Scientist: The target is a bacterial DUF1330 domain-containing protein: MRGAAMSVYIISDIEVHDWDRYREYVRQTRPIIESYGGHYHIRGGEITVTAGDWKPNRLVVIEFPSAEKLEQFGTSTEYQPVAAIRKSASTTISSVVVEGYDGHTDNVPEA

The starting nanobody, numbered sequentially along its chain, is: QVQLQESGGGLVQAGGSLRLSCAASGNRFRHYPRGWYRQAPGKEREFVAGITRLGFTNYADSVKGRFTISRDNAKNTVYLQMNSLKPEDTAVYYCAVSSLSWSLAEEDFAYWGQGTQVTVSS

Here is the predicted structure of the unmutated complex.
Amino acid sequence: MRGAAMSVYIISDIEVHDWDRYREYVRQTRPIIESYGGHYHIRGGEITVTAGDWKPNRLVVIEFPSAEKLEQFGTSTEYQPVAAIRKSASTTISSVVVEGYDGHTDNVPEA
Amino acid sequence: QVQLQESGGGLVQAGGSLRLSCAASGNRFRHYPRGWYRQAPGKEREFVAGITRLGFTNYADSVKGRFTISRDNAKNTVYLQMNSLKPEDTAVYYCAVSSLSWSLAEEDFAYWGQGTQVTVSS
Repeated sequence: MRGAAMSVYIISDIEVHDWDRYREYVRQTRPIIESYGGHYHIRGGEITVTAGDWKPNRLVVIEFPSAEKLEQFGTSTEYQPVAAIRKSASTTISSVVVEGYDGHTDNVPEA
Repeated sequence: QVQLQESGGGLVQAGGSLRLSCAASGNRFRHYPRGWYRQAPGKEREFVAGITRLGFTNYADSVKGRFTISRDNAKNTVYLQMNSLKPEDTAVYYCAVSSLSWSLAEEDFAYWGQGTQVTVSS
């Protein structure tokens, strides 16, 4: 039986149309995310499409230690003005939040 | 596609209370953050209150301590309890749904109801 809260991951596909302003978002957001225990795993790294029709633009993957921490970040006074910069410079094409893997809970239906 | 329907508005004397409701149809955004905004004549729409899936809330300074947002996920409905109402609270109140499942930032609210009028007489 697992213990308490599971890590969660934000996975976002972002189209940037104003890199000068988006660069400022990139700078300001990291310390806020880190103050809520967040960790970047992917931040605009090179993408190779290996199958299917998904053609992502800029991928960002951030881990938070729990859904509560993620929501504390998203409701924080520090993040509110930074979100305005993101909205002015970019479009979130798609985004999901997904529960992390604990190394043994495989989430398969029973046969 | 989400459809939002506000109710509970009306005319009330200063110091009184009202409770607004916002029912949402559809399942796609059922657990997404919800918010209330208001717009008085000649003014820009302004944030009032928001609530996340897990119950974290934000309030505009002008309503803190007087207004309470809550949600009933089984009914896909959010509520705004408005106490100690002032004439300055007179506005059309809109409910909204965030396009990001974790954000209460104003810029992320993308789906809006038709609004319900609240009028507070002195």

Colleague: Every structure and every effect on binding here comes from computation rather than experiment.

Scientist: Suppose the binder carries L54I+G55S+S101L+D108H. Does it become a poorer partner for the target?

Colleague: Yes, a far poorer one by prediction, with no reliable bound arrangement. In the starting design, L54 in CDR2 rests against the target's helical A67, E68 and E71, while D108 in CDR3 forms a salt bridge with target R86. Histidine lacks that negative charge, a plausible cost, though any of the mutations could contribute.

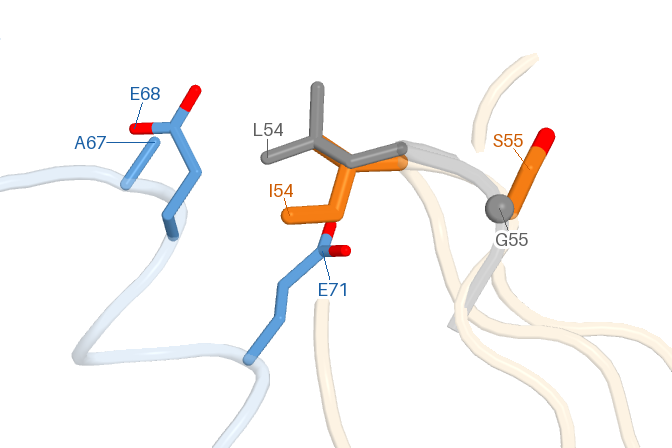
L54I+G55S laid onto the earlier pose near target A67, E68 and E71, with old side chains gray, new ones orange and target residues blue. These views use one predicted model apiece and draw its polar contacts as dashes; the description keeps to bonds found in a majority of the models.

Scientist: What's the verdict on F56L+L100S+W102M+S103G?

Colleague: Unfavourable: predicted binding is much weaker, and the model cannot place the binder with confidence. The binder's W102 normally lies against target I10, L70, F73, G74 and Y79, a largely hydrophobic patch. Flexible methionine probably covers it less well than a broad indole ring, but the accompanying mutations also shrink side chains.

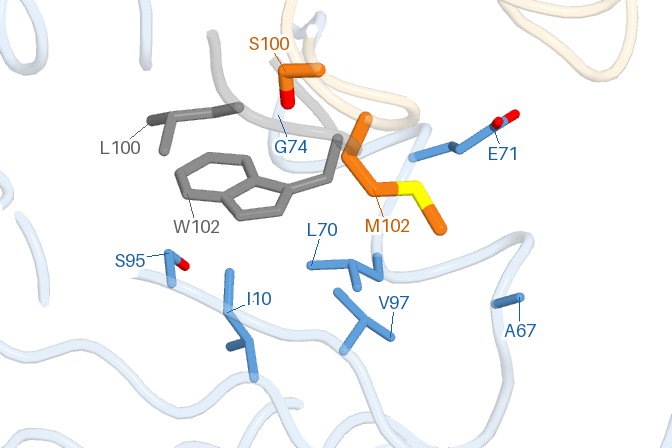
W102M+L100S, with target I10, L70, G74 and S95.

Scientist: Does L54R+F56S+E107Q+D108Y leave binding unchanged?

Colleague: No, computed binding falls steeply, and no convincing complex emerges. The binder gives up two hydrophobic side chains beside target E68 and E71. It also loses the acids at 107 and 108, which lie by target K87 and R86, so poorer charge matching may be part of the explanation.

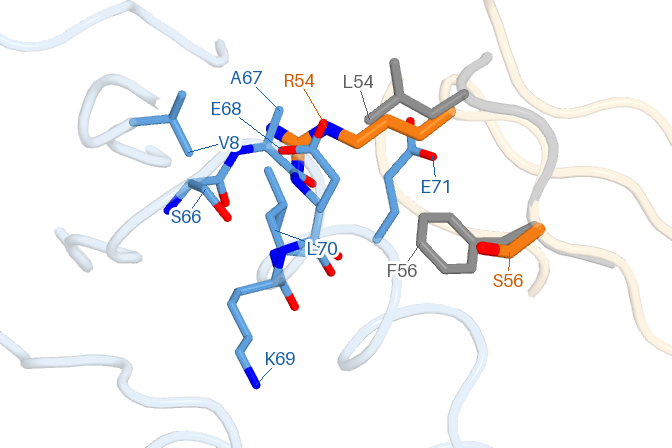
L54R+F56S laid onto the earlier pose near target A67, E68 and E71.

Scientist: Is H31Y+R53N+N58I+W102F likely to strengthen binding?

Colleague: No, it is predicted to weaken it greatly. The binder's F102 still meets target I10, L70 and F73, but no longer G74 or Y79. Its I58 leans on target T75 without asparagine's hydrogen bond, and its L104 loses a backbone hydrogen bond to target G74. A new backbone bond from binder N53 to target E71 apparently cannot compensate.

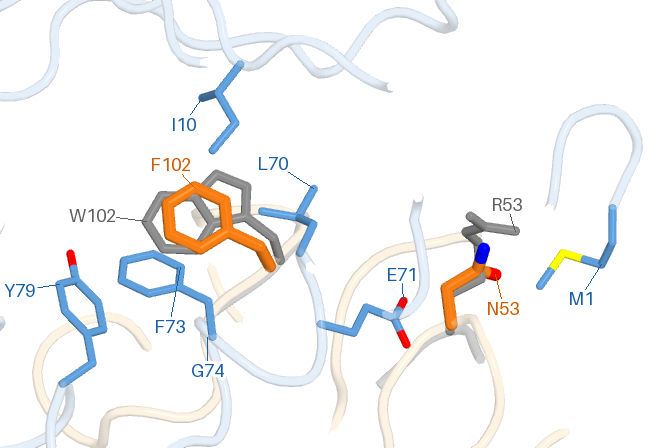
W102F+R53N, with target I10, L70, E71, F73 and Y79.

Scientist: Could you check whether W102I+L104A+E107M gives the target a stronger partner than the running best?

Colleague: A much weaker one is predicted, with no trustworthy pose. Isoleucine offers the target's hydrophobic patch less surface than tryptophan, alanine shortens the side chain lying on target T75, and methionine removes the charge near target K87. Their separate costs are unknown.

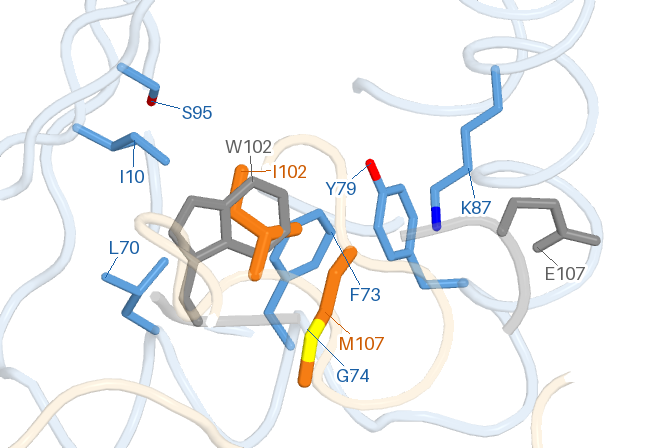
W102I+E107M, with target I10, L70, F73, Y79 and K87.

Scientist: Should L100F+L104I+A105P be avoided?

Colleague: Yes, modelled binding drops. The binder's F100 settles against target T92, and its I104 keeps leucine's contacts. Its P105 touches target Y79, Q80 and A83, but alanine's backbone hydrogen bond to Q80 disappears. Proline has no amide hydrogen and stiffens the loop, which may outweigh the added packing.

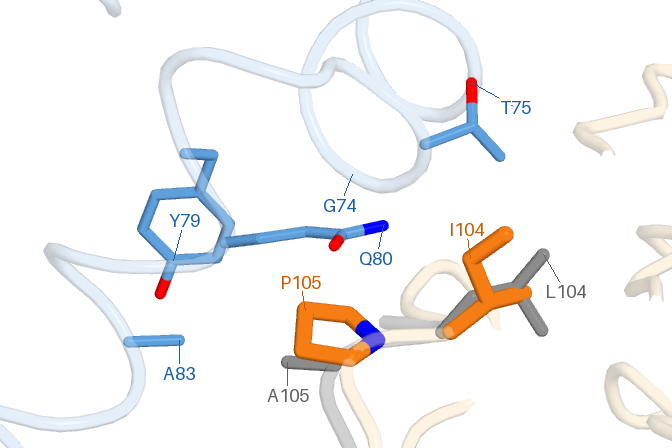
A105P+L104I, with target G74, T75, Y79, Q80 and A83.

Scientist: Suppose we introduce Y32N+F56R+S101A. Does the nanobody become a poorer binder?

Colleague: No, a better one by prediction, and it becomes the running best. Binder position 56 gives up target E68, keeps E71 and Q72, and now packs against and hydrogen-bonds to T75. Arginine's length and charge plausibly suit this polar, acidic helix. Binder R53 also gains a backbone bond to target E71, while W102 loses its packing against target G74. The binder's N32 and A101 make little or no contact, but could act indirectly.

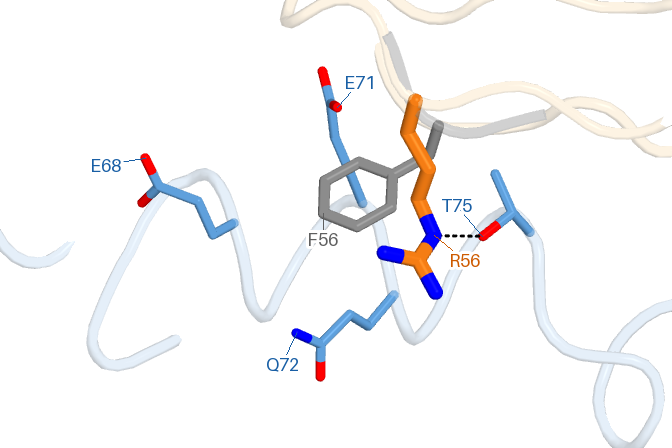
F56R, with target E68, E71, Q72 and T75.

Scientist: What's the verdict on adding G55H+N58S+L100G to that?

Colleague: Unfavourable, with far weaker binding expected. None of the new residues keeps steady contact. Shortening binder N58 forfeits its hydrogen bond to the backbone of target T75, and glycine at 100 leaves nothing to rest on target T92. The backbone bond between binder L104 and target G74 goes too, suggesting that CDR3 sits differently.

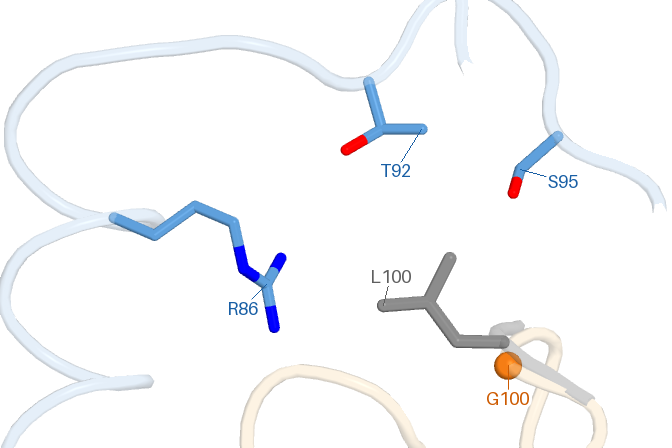
L100G, with target R86, T92 and S95.

Scientist: Does T52Y+A101Y+L104N leave binding unchanged?

Colleague: No, predicted binding plunges, and the binder's position becomes uncertain. Its small T52 both hydrogen-bonds to and packs against target E71, while its A101 only grazes target V97. Tyrosines may be too bulky in those places. Without a dependable structure, the part played by binder N104 is unclear.

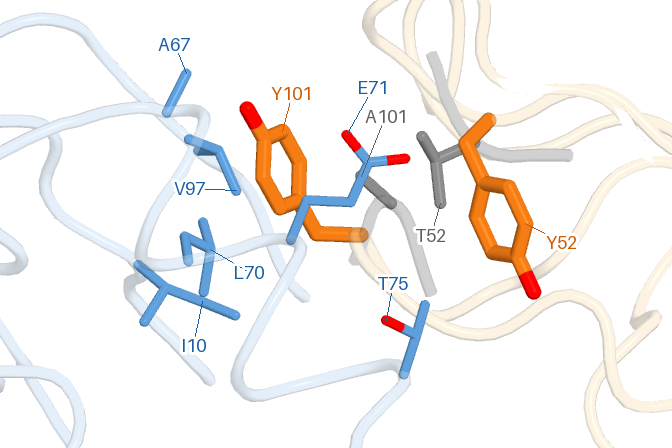
T52Y+A101Y, with target I10, L70, E71 and V97.

Scientist: Is R34M+R53Y+N58L+L104N likely to strengthen binding?

Colleague: Yes, the prediction improves, making this candidate the running best. The binder's L58 trades a hydrogen bond for packing against target T75, and its W102 gains a hydrogen bond to target S95. Binder Y53 and N104 keep their backbone bonds to target E71 and G74, which need no particular side chain, and M34 makes no steady contact. No single mutation can claim the gain, but L104N is evidently acceptable in this company.

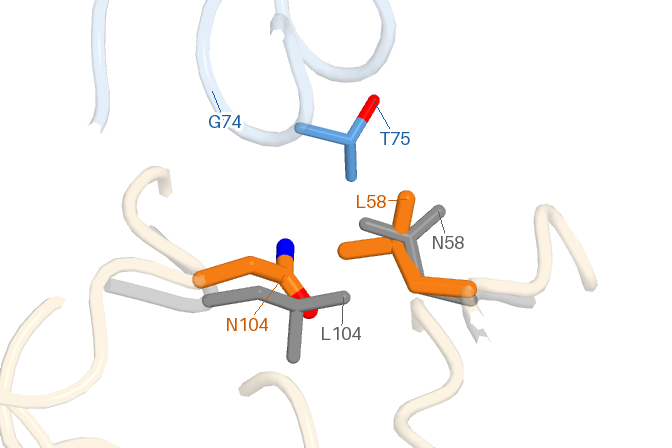
L104N+N58L, with target G74 and T75.

Scientist: Does T52S+S103N+N104Q+D108L give the target a stronger partner than the running best?

Colleague: No, a far weaker one in the prediction, which finds no credible complex. Serine keeps the hydroxyl of binder T52 but drops its methyl group beside target E71, and leucine at 108 cannot form the salt bridge with target R86. Longer side chains at binder 103 and 104 might also disturb the loop near target G74.

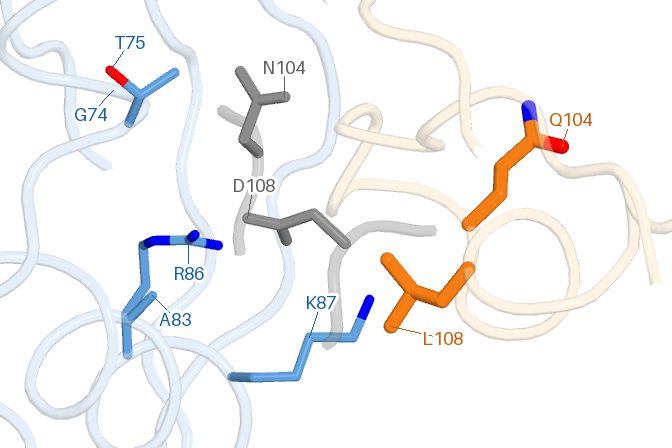
N104Q+D108L laid onto the earlier pose near target G74, T75 and R86.

Scientist: Should S103A+A105F+E107Y be avoided?

Colleague: Yes, computed binding drops sharply. The rings do find partners: binder F105 meets target T75, and binder Y107 meets target Q80 and A84, keeping the backbone bond to K87. However, the binder's R56 and L58 stop packing against T75, and its W102 loses the bond to target S95. The new bulk may displace more useful contacts.

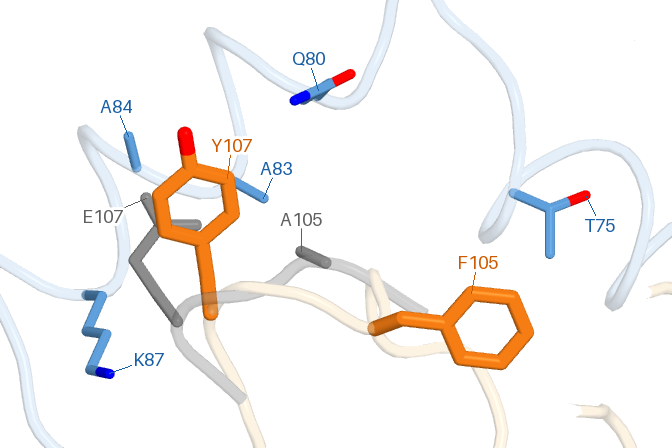
E107Y+A105F, with target T75, Q80, A84 and K87.

Scientist: Suppose L100I+A101V+S103M+D108V is present. Is the binder poorer for it?

Colleague: Yes, much poorer by prediction, and its placement is unreliable. Valine at 108 cannot pair with the charge of target R86. Binder A101 and S103 only brush the target, yet that need not mean there is spare room, and larger or beta-branched side chains could reshape CDR3.

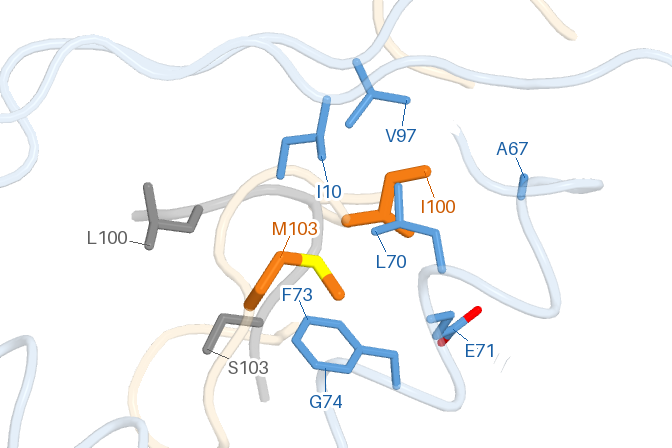
S103M+L100I, with target I10, L70, F73, G74 and V97.

Scientist: What's the verdict on T52R+L54Y+L100R?

Colleague: Strongly unfavourable for predicted binding, with no well-defined pose. Arginine near target E71 sounds attractive, but it is much longer than the binder's T52 and may not fit. Tyrosine enlarges binder 54 against the same helix, and arginine at 100 puts a charge where leucine rests on target T92.

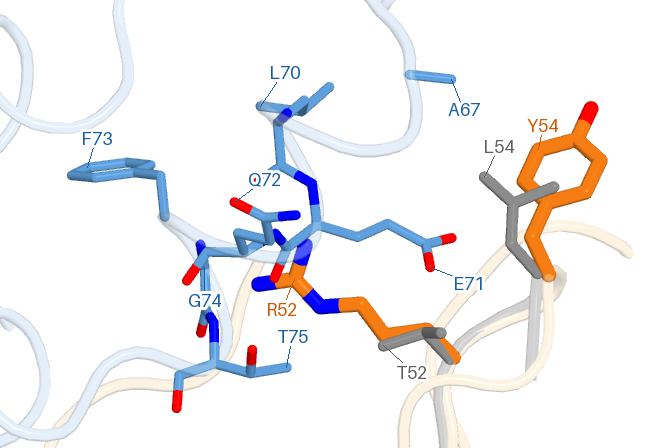
L54Y+T52R laid onto the earlier pose near target A67, L70 and E71.

Scientist: Does G55R+S103Y+E106R leave binding unchanged?

Colleague: No, modelled binding goes down a long way. These binder positions touch the target lightly at most, before and after. The losses appear elsewhere: binder R56 stops packing against target T75, and the hydrogen bonds from binder W102 to target S95 and binder N104 to target G74 vanish. That suggests peripheral mutations can shift the loops.

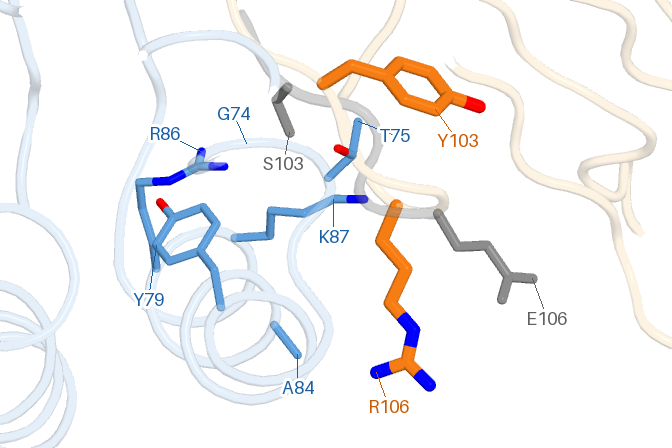
S103Y+E106R, with target G74, Y79, R86 and K87.

Scientist: Is T52S+G55A+L100W likely to strengthen binding?

Colleague: No, the prediction is far weaker and gives no dependable binding arrangement. Tryptophan at binder 100 may crowd the strand carrying target T92. The subtler mutations could matter too, since serine offers target E71 less packing surface and alanine restricts backbone shapes that glycine allows.

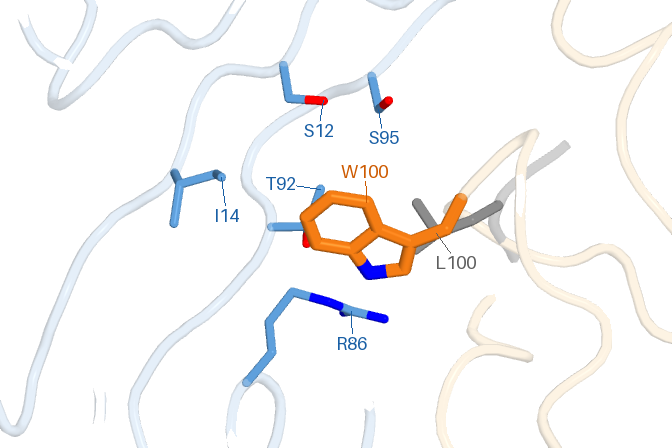
L100W, with target S12, R86, T92 and S95.

Scientist: Could you check whether M34R+R56F+S98N+N104L makes a stronger partner than the running best?

Colleague: It is predicted to make a weaker one. Apart from S98N, which makes no steady contact, these restore starting residues. Binder F56 regains target E68 but loses T75, and binder L104 touches T75 without the backbone bond to G74. The binder's Y53, L58 and W102 also lose their links to target E71, T75 and S95, respectively. This fits a benefit from arginine at 56 without isolating it.

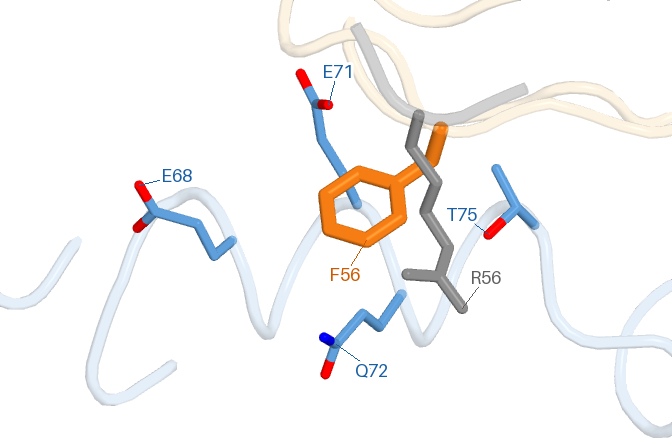
R56F, with target E68, E71, Q72 and T75.

Scientist: Should T52K+L54N+G55D+E107M be avoided?

Colleague: Yes, expected binding falls greatly, and the model settles on no convincing complex. The binder loses its threonine hydroxyl and leucine surface at target E71, and gains an aspartate that this glutamate may repel. Methionine at 107 also removes the acid near target K87.

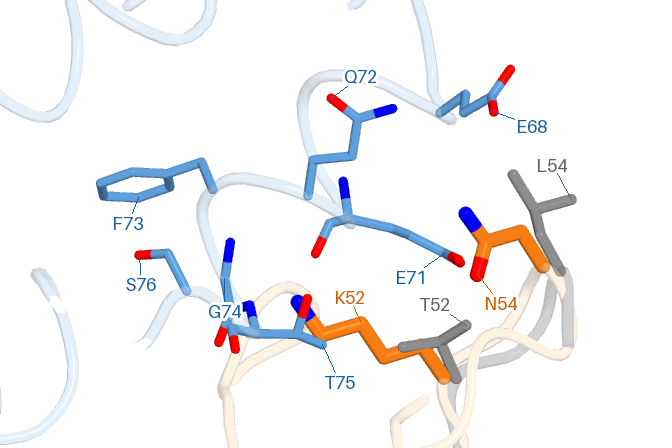
L54N+T52K laid onto the earlier pose near target E68, E71 and Q72.

Scientist: Which design comes out best overall?

Colleague: The one combining Y32N+F56R+S101A with R34M+R53Y+N58L+L104N. Its predicted binding is far better than the start's, although the modelled interface is only moderately confident.

Its sequence is: QVQLQESGGGLVQAGGSLRLSCAASGNRFRHNPMGWYRQAPGKEREFVAGITYLGRTLYADSVKGRFTISRDNAKNTVYLQMNSLKPEDTAVYYCAVSSLAWSNAEEDFAYWGQGTQVTVSS

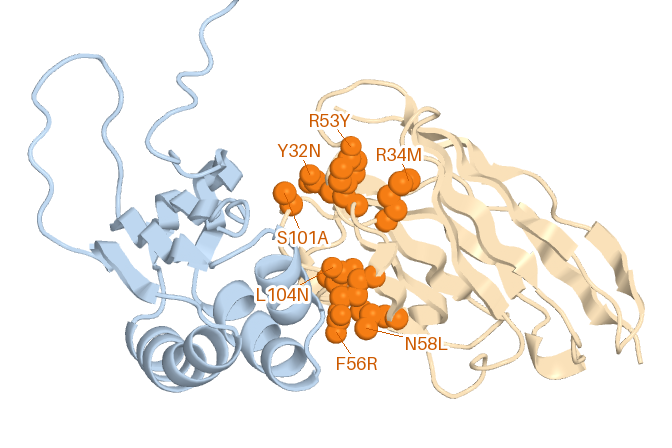
The whole final complex, with the target pale blue, the binder pale orange and side chains that differ from the start as orange spheres.

Scientist: So what does this target want from a binder?

Colleague: Along the target helix carrying E71 and T75, the predictions favour a CDR2 with a small hydroxyl-bearing T52, a hydrophobic L54, a flexible G55, a long hydrogen-bonding R56 and L58 for packing. The binder's backbone at 53 and 104 should stay placed to hydrogen-bond with target E71 and G74.

In CDR3, they favour W102 spanning target I10, L70, F73 and Y79 while bonding to S95, and a medium-sized hydrophobic L100 against target T92. The binder's acidic E107 and D108 suit the basic stretch at target K87 and R86, with D108 supplying the salt bridge.

They argue against shrinking the binder's W102, neutralising its D108, replacing its T52 or L54, or adding bulk at its positions 55, 101, 103 and 105. Because the mutations come in groups, these are inferred preferences, and a new contact seems worth having only when the existing ones survive.